The target was a bacterial YwbE family protein.

Target sequence: MDGRKRSDIKPGARVQVVQKQDQRSGKLTEGVVERILTNSATHPHGIKVRLVGGVVGRVKAIIS

Starting nanobody (VHH), numbered sequentially along the chain: EVQLVESGGGLVQPGGSLRLSCAASGFTFSSKTVIHWVRRAPGKGEELVARIMMYDGFTYYADSVKGRFTISADISKNTAYLQMNSLRVEDTAVYYCARANMPTTIIGGRVQYDHWGQGTLVTVSS

The two are predicted to dock like this:
């Protein structure tokens, strides 16, 4: 799953995100969703989340 | 100084079992700790075998070992384990314990570890 649909993501989900500073490098950050930050049902660049530990990024893959 | 020390490797016949240990020192397992077992076989690059996230105990296994290997951790002993059952010749490798933090950095599809142990050799041969 590619993380563009808010309903596919729940707090506690394991996801890979791209942070704003990493958009061109292909660097991803994997972690556990603490809070979903995008209010809309969908987003073309991925739903924005905060991970446990404070990292913010847009979901590119849902691991579990 | 952060150290990860693997033990429990050895020579075993196909179908056998081994239990690897990864004793950590210089830091204490915390909710931010992710411990991985990674192996390297001759002529092959590194392969992620299993990982455990201390945050909630979530585990991941490579398809090649699912159902045969079990990763676990004992926080009170600051030690992670890999129980390897139904061993096959293709499991022969040096097995490393590696630490990453949660959240974990991934570059080119590969986890970025911040510390590695020295490895323990597992040889599966008849």
């Amino acid at each position: 799953m590619d993380g563009r649909k808010r309903s596919d993501i729940k707090p506690g989900a394991r996801v890979q995100v791209v942070q704003k500073q990493d958009q061109r490098s292909g660097k991803l950050t994997e972690g556990v969703v603490e809070r979903i930050l995008t209010n809309s049902a969908t987003h073309p660049h991925g739903i924005k989340v905060r991970l446990v530990g404070g990292v913010v990024g847009r979901v590119k893959a849902i691991i579990s | 100084e952060v150290q990860l020390v693997e033990s429990g490797g050895g020579l075993v016949q196909p179908g056998g079992s081994l239990r690897l240990s990864c004793a950590a020192s210089g830091f204490t397992f915390s909710s931010k700790t992710v411990i991985h077992w990674v192996r390297r076989a001759p002529g092959k690059g590194e392969e992620l075998v299993a990982r455990i996230m201390m945050y909630d105990g979530f585990t991941y296994y490579a398809d090649s070992v699912k159902g045969r290997f079990t990763i676990s951790a004992d926080i009170s002993k600051n030690t992670a384990y890999l129980q390897m059952n139904s061993l096959r010749v293709e499991d022969t490798a040096v097995y490393y314990c590696a630490r990453a933090n949660m959240p974990t950095t991934i570059i080119g599809g590969r986890v970025q570890y911040d510390h590695w142990g020295q490895g323990t050799l597992v040889t599966v041969s008849s």

All structures and binding effects described here were predicted computationally, and none was measured.

Round 1 introduced R51F+I106W into the starting nanobody, the initial template, and was predicted to weaken binding greatly. In the template, R51 in CDR2 formed a salt bridge with target E30, while I106 in CDR3 lay against target L28 and E30 and shared a backbone hydrogen bond with L28. The variant could not be placed reliably on the target, so its contacts were unknown. Removing the charge partner of E30 and adding a bulky ring nearby were both plausible causes, but their effects could not be separated.

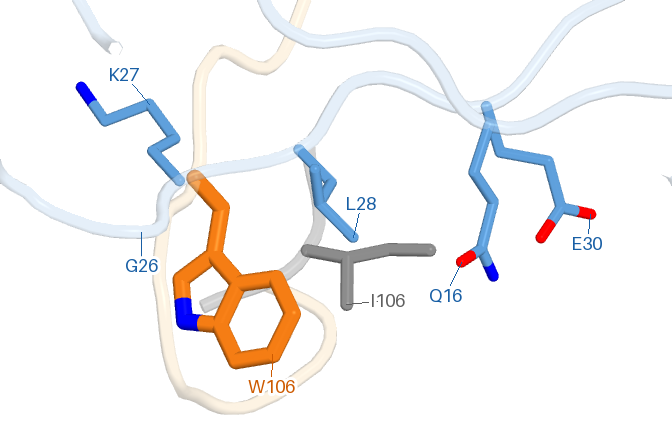
I106W laid onto the template's pose near target Q16, L28 and E30, with the old side chain in gray, the new one in orange and target residues in blue. These views use one predicted model apiece and draw its polar contacts as dashes; the description keeps to bonds found in a majority of the models.

Round 2 tested Y55->W in CDR2, which was predicted to be very harmful. The tyrosine ring had rested on target V32 and V52, and with tryptophan no dependable binding pose emerged. Both residues are aromatic, which suggested that a ring alone was not sufficient and that the larger indole fitted this small hydrophobic patch poorly.

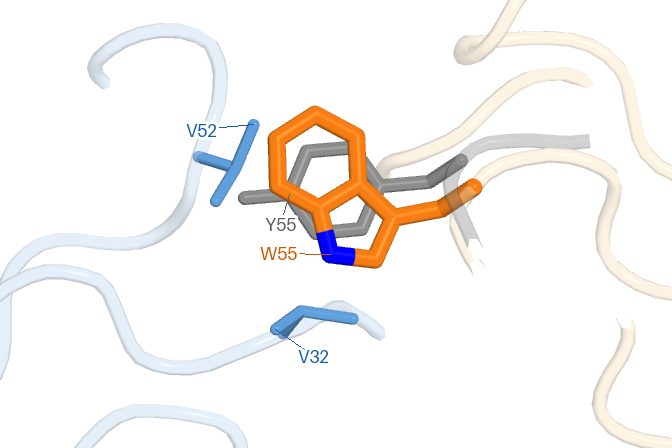
Y55->W with target V32 and V52.

In round 3, P103->W in CDR3 was predicted to destabilize the complex severely. The proline had sat against target T29, L51 and V55, whereas the variant's position on the target was uncertain. Proline is compact and restricts the backbone, so tryptophan may have both crowded the site and loosened the loop just ahead of its hydrogen bonds to the target.

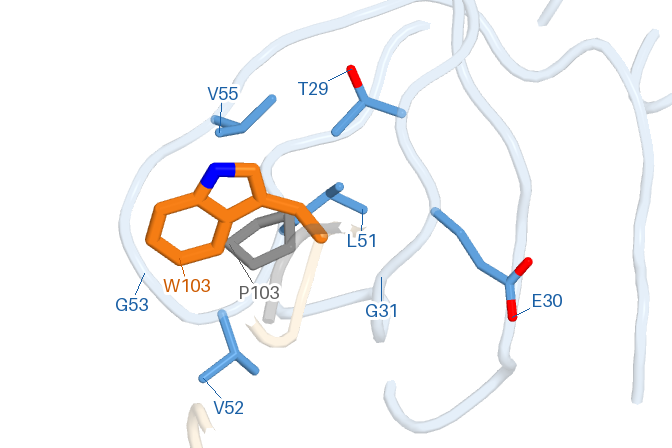
P103->W among target residues including T29, L51 and V55.

Round 4 made the neighbouring mutation T104->I, which was predicted to strengthen binding and was carried into the template. Both threonine and isoleucine formed a backbone hydrogen bond with E30, in a target strand. No contact was gained, and binder M102 lost its contact with target V52, so the contacts did not explain the improvement. One possibility was that isoleucine, which is β-branched like threonine but nonpolar, better supported the extended backbone needed to pair with a strand.

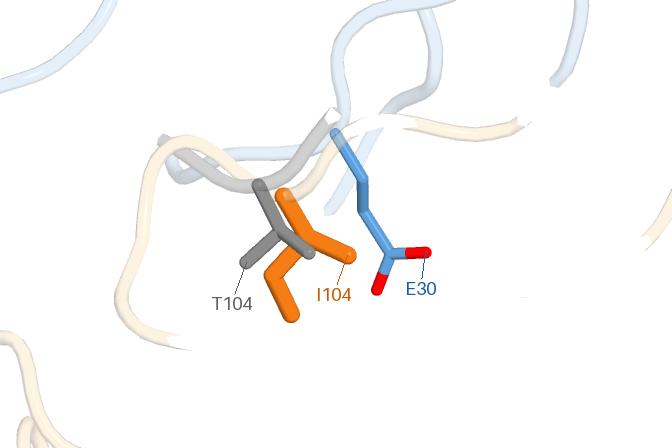
T104->I beside target E30.

The round 5 variant, Y55->N+I104->Q, was predicted to bind much more weakly than the new template. It gave no reliable pose in which to check the contacts of binder position 55 with target V32 and V52, or the backbone bond from position 104 to target E30. Asparagine offers little nonpolar surface for covering valines, and glutamine lacks β-branching. Either change could have been responsible.

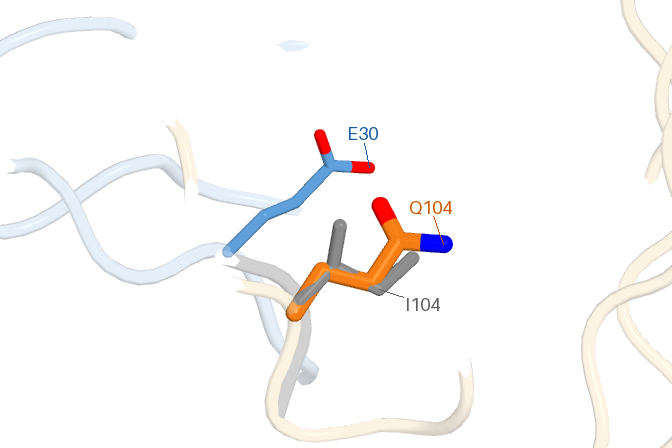
I104->Q laid onto the template's pose, with target E30.

Round 6 examined M53->L in CDR2, which was predicted to diminish binding sharply. M53 had lain against target R14, and the leucine variant had no well-defined binding mode. The two side chains are similarly hydrophobic, so shape was the likelier explanation: flexible, unbranched methionine may follow the long arginine side chain in a way that leucine cannot.

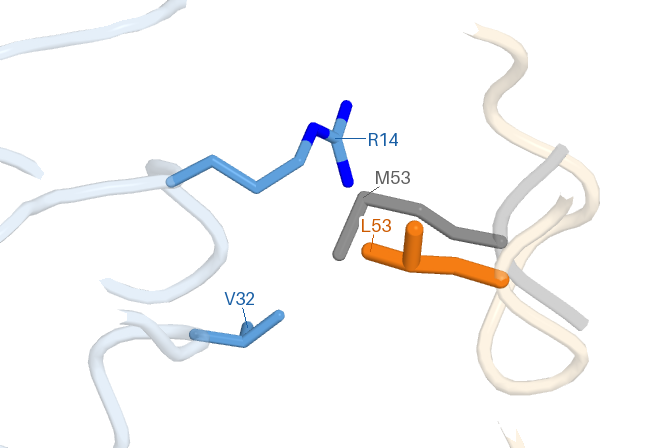
M53->L with target R14 and V32.

Round 7 combined D56->G+F58->Y, both in CDR2, and the pair was predicted to be highly harmful. In the template, D56 formed a salt bridge with target R14, and F58 contacted target R14 and S64. The variant could not be positioned with confidence. Glycine removed the negative charge that paired with R14 and probably made the loop more flexible, although a cost from the added tyrosine hydroxyl could not be excluded.

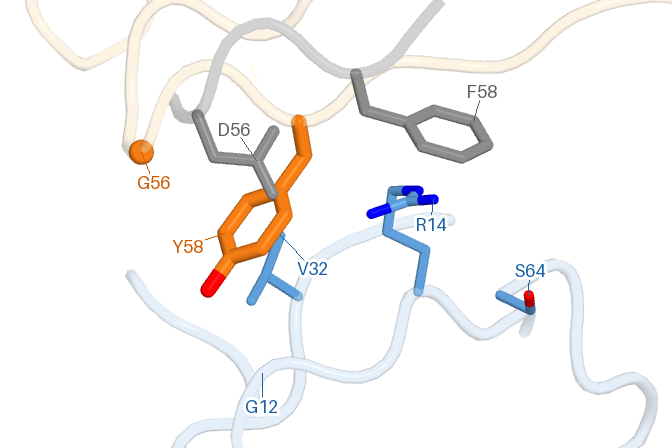
D56->G+F58->Y with target G12, R14, V32 and S64.

In round 8, the CDR3 mutation M102->R was predicted to weaken binding substantially. Methionine had made a nonpolar contact with target V32, and the arginine variant yielded no trustworthy pose. Valine offers nothing to compensate a positive charge, so holding arginine against this surface probably carried a cost in lost hydration.

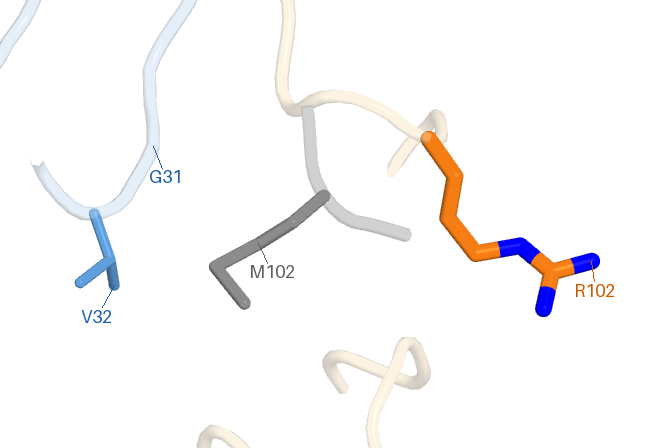
M102->R near target G31 and V32.

Round 9 reversed a CDR2 charge with R51->D, and this was predicted to destabilize the complex greatly. R51 had supplied the salt bridge to target E30, which aspartate cannot form. The variant's contacts could not be established, but a short acidic side chain would be expected to leave E30 unpaired and perhaps repel it. Together with round 1, this pointed to a need for positive charge at binder position 51.

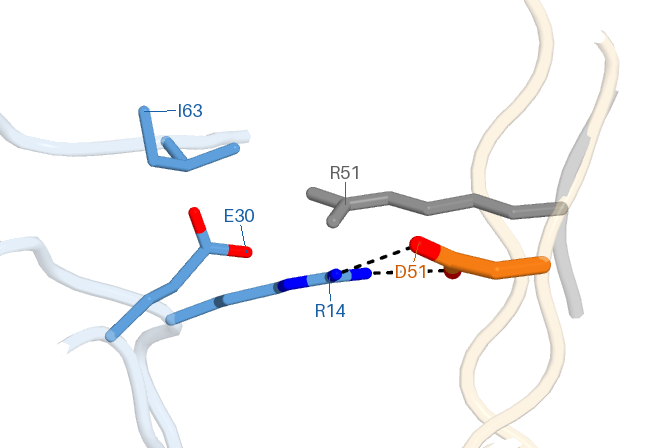
R51->D with target R14, E30 and I63.

Round 10 placed I106->R in CDR3, and the variant was predicted to bind far more weakly. Isoleucine had both leaned on target L28 and hydrogen-bonded to its backbone. Arginine kept the hydrogen bond, touched target Q16 and formed a salt bridge with target E30, but no longer packed against L28. These contacts alone did not account for so large a loss. Since binder R51 already paired with E30 in the template, a second positive charge may have added little while being costly to shield from water.

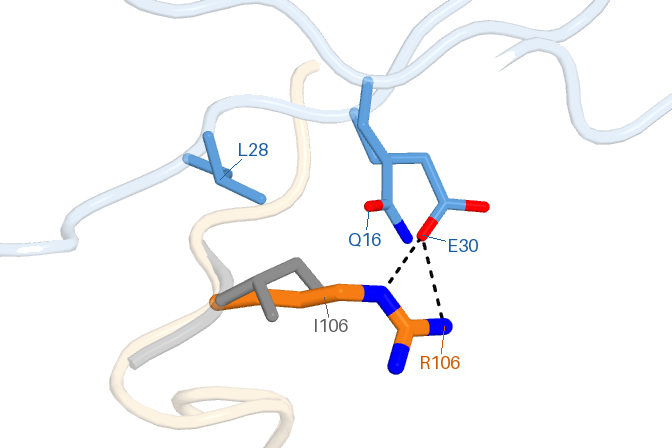
I106->R with target Q16, L28 and E30.

In round 11, M53->L+F58->Y was predicted to diminish binding severely. Both original residues had contacted target R14, with F58 also reaching target S64, and the variant could not be reliably placed. M53->L had already caused a large predicted loss alone in round 6 and could have sufficed here, so the round revealed little about tyrosine at position 58.

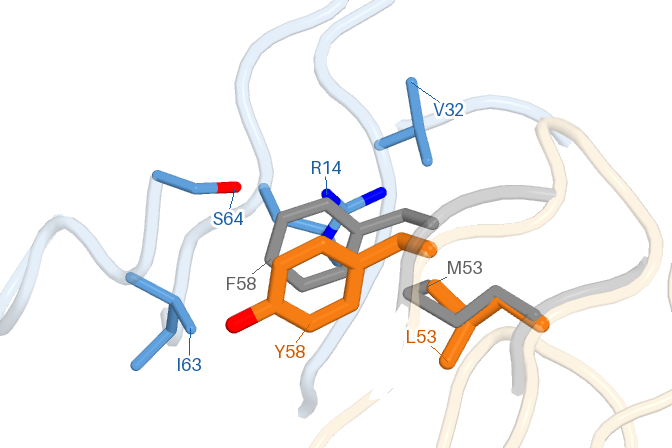
M53->L+F58->Y with target R14, V32, I63 and S64.

Round 12 changed the same positions through M53->D+F58->W, a combination predicted to be very harmful. The template's packing around target R14 and S64 gave way to an uncertain pose. Aspartate might in principle pair with arginine, but it is shorter than methionine and lacks its nonpolar surface. Tryptophan enlarged the ring at position 58, and this round alone could not assign the loss to either mutation.

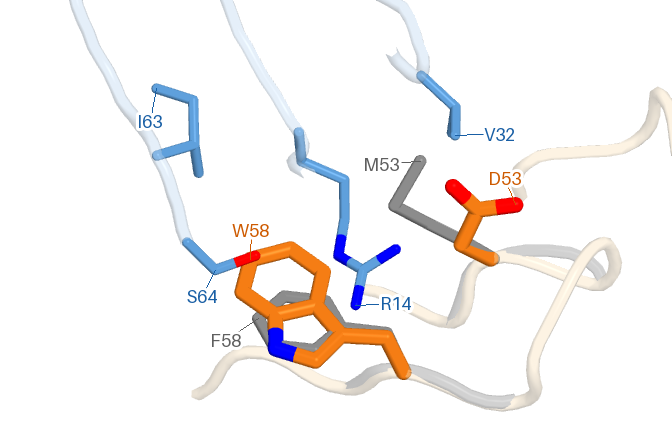
M53->D+F58->W laid onto the template's pose, with target R14, V32, I63 and S64.

Round 13 paired Y55->V+F58->Y and was predicted to weaken binding greatly. The template's two rings had covered separate sites, Y55 on target V32 and V52 and F58 on target R14 and S64. No dependable arrangement was obtained for the variant. Valine kept binder position 55 hydrophobic but may have been too short to span both target valines. F58->Y again came with another mutation, leaving its own effect unresolved.

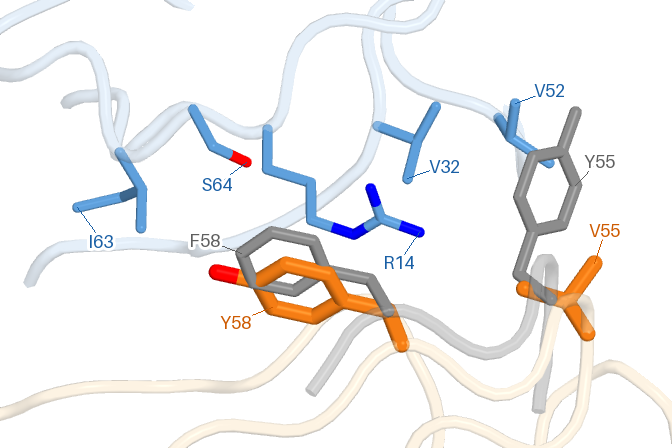
Y55->V+F58->Y with target R14, V32, V52, I63 and S64.

In round 14, I104->Q+T105->N in CDR3 was predicted to destabilize the complex substantially. I104 had provided the backbone bond to target E30, and T105 had rested against target K27. The new contacts could not be determined. Both mutations replaced a β-branched residue with an amide, which may have made this segment less inclined to lie extended along the target strand, though neither was tested alone.

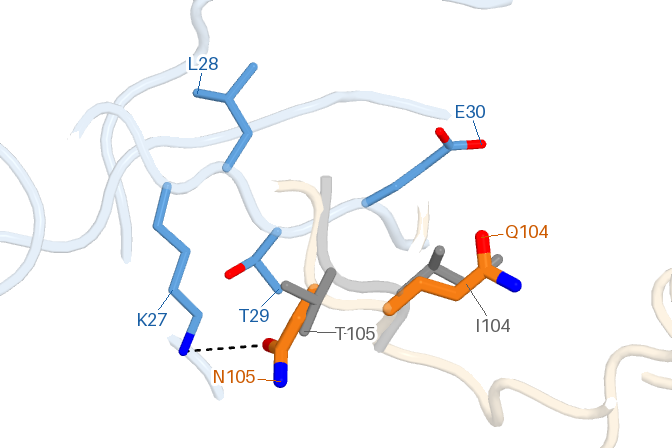
I104->Q+T105->N alongside target K27, L28, T29 and E30.

Round 15 tested M102->L, which was predicted to boost binding and joined I104 in the template. Methionine had packed against target V32, whereas leucine only grazed target E30, G31 and V32, so closer packing did not explain the gain. Leucine has fewer rotatable bonds and may have steadied CDR3 while keeping the position nonpolar. That reading also agreed with the predicted loss for arginine in round 8.

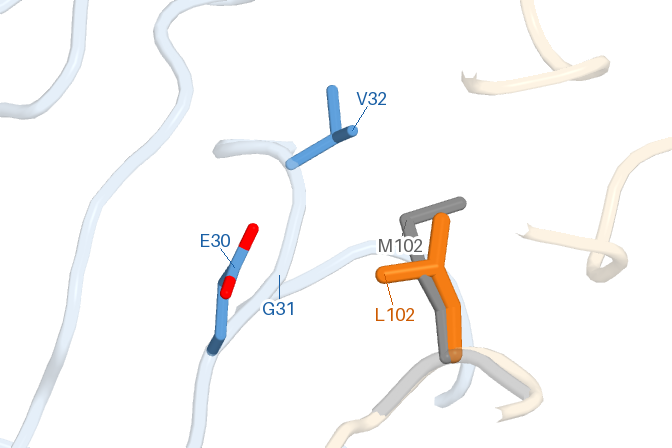
M102->L with target E30, G31 and V32.

The round 16 variant, F58->W+I106->L, was predicted to bind more tightly and became the template. W58 retained the contacts with target R14 and S64 and extended to target I63, consistent with the larger ring covering more nonpolar surface. L106 kept the backbone bond to target L28, while its packing shifted from L28 to target Q16. Arginine had made a similar shift in round 10, but leucine did so without adding a charge. The gain belonged to the pair, as neither mutation was isolated.

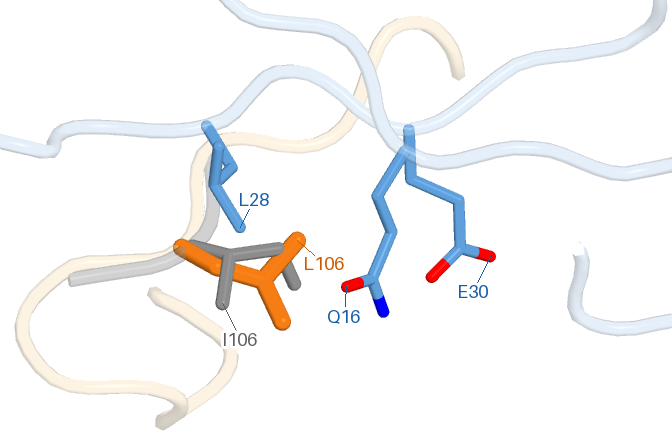
I106->L with target Q16, L28 and E30.

Round 17 applied M53->D alone, and it was predicted to be highly harmful. M53 had still lain against target R14, and the aspartate variant had no reliable pose. Binder D56 already formed a salt bridge with R14, so a second acid may have repelled D56 while giving up nonpolar packing. Because this template contained W58, the result also suggested that M53->D was enough to explain round 12.

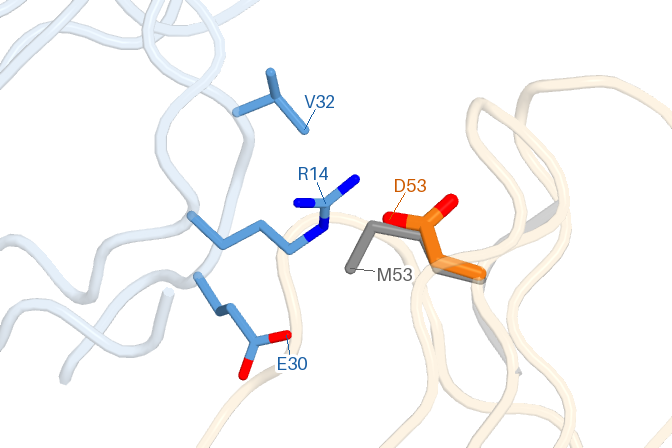
M53->D laid onto the template's pose, with target R14, E30 and V32.

Round 18 removed a CDR2 side chain with Y55->G, which was predicted to diminish binding sharply. Tyrosine had covered target V32 and V52, while glycine made no consistent contact with the target. The loss of this hydrophobic packing was the simplest explanation, possibly compounded by greater loop flexibility.

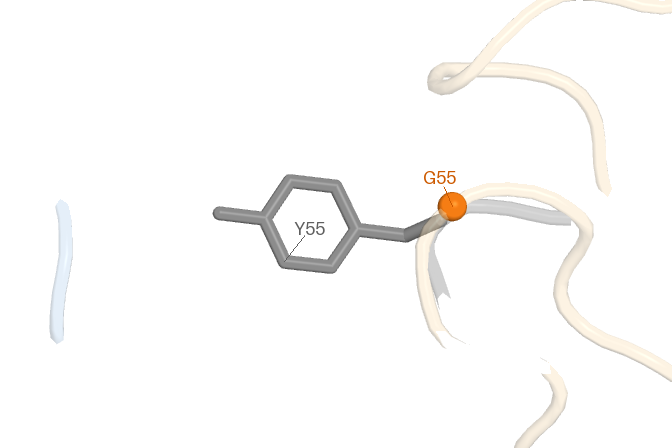
Y55->G with the template laid onto the variant's pose, and no target residue near enough to be drawn.

The best design of the series was the round 16 variant, which carried F58->W+M102->L+T104->I+I106->L. It was predicted to bind far more tightly than the starting nanobody, and its interface was modelled with confidence.

Final sequence: EVQLVESGGGLVQPGGSLRLSCAASGFTFSSKTVIHWVRRAPGKGEELVARIMMYDGWTYYADSVKGRFTISADISKNTAYLQMNSLRVEDTAVYYCARANLPITLIGGRVQYDHWGQGTLVTVSS

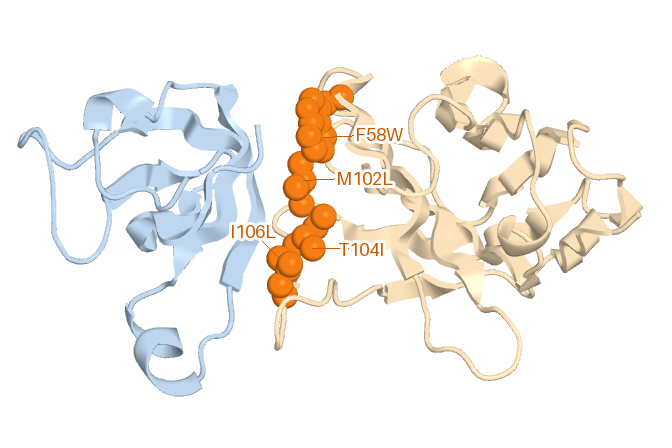
The whole final complex, with the target in pale blue, the binder in pale orange and the side chains that differ from the start as orange spheres.

Overall, the predictions favored a binder whose CDR3 ran along a target strand, with backbone hydrogen bonds from binder positions 104 and 106 to target E30 and L28. The preferred side chains in this loop were uncharged and modest in size: leucine at 102, proline at 103 against target T29 and V55, isoleucine at 104, and leucine at 106 beside target Q16. Threonine at 105 contacted target K27 but was never varied alone.

In CDR2, the predictions favored R51 opposite target E30, and Y55 over target V32 and V52. Target R14 was best surrounded by a flexible methionine at 53, an aspartate at 56 and a tryptophan at 58 that also reached target I63 and S64, although the support for D56, W58 and L106 came only from paired mutations. The predictions argued against acids at 51 or 53, leucine at 53, arginine at 102 or 106, tryptophan at 55 or 103, and removal of the ring at 55. An extra salt bridge or a larger side chain did not in itself improve predicted binding.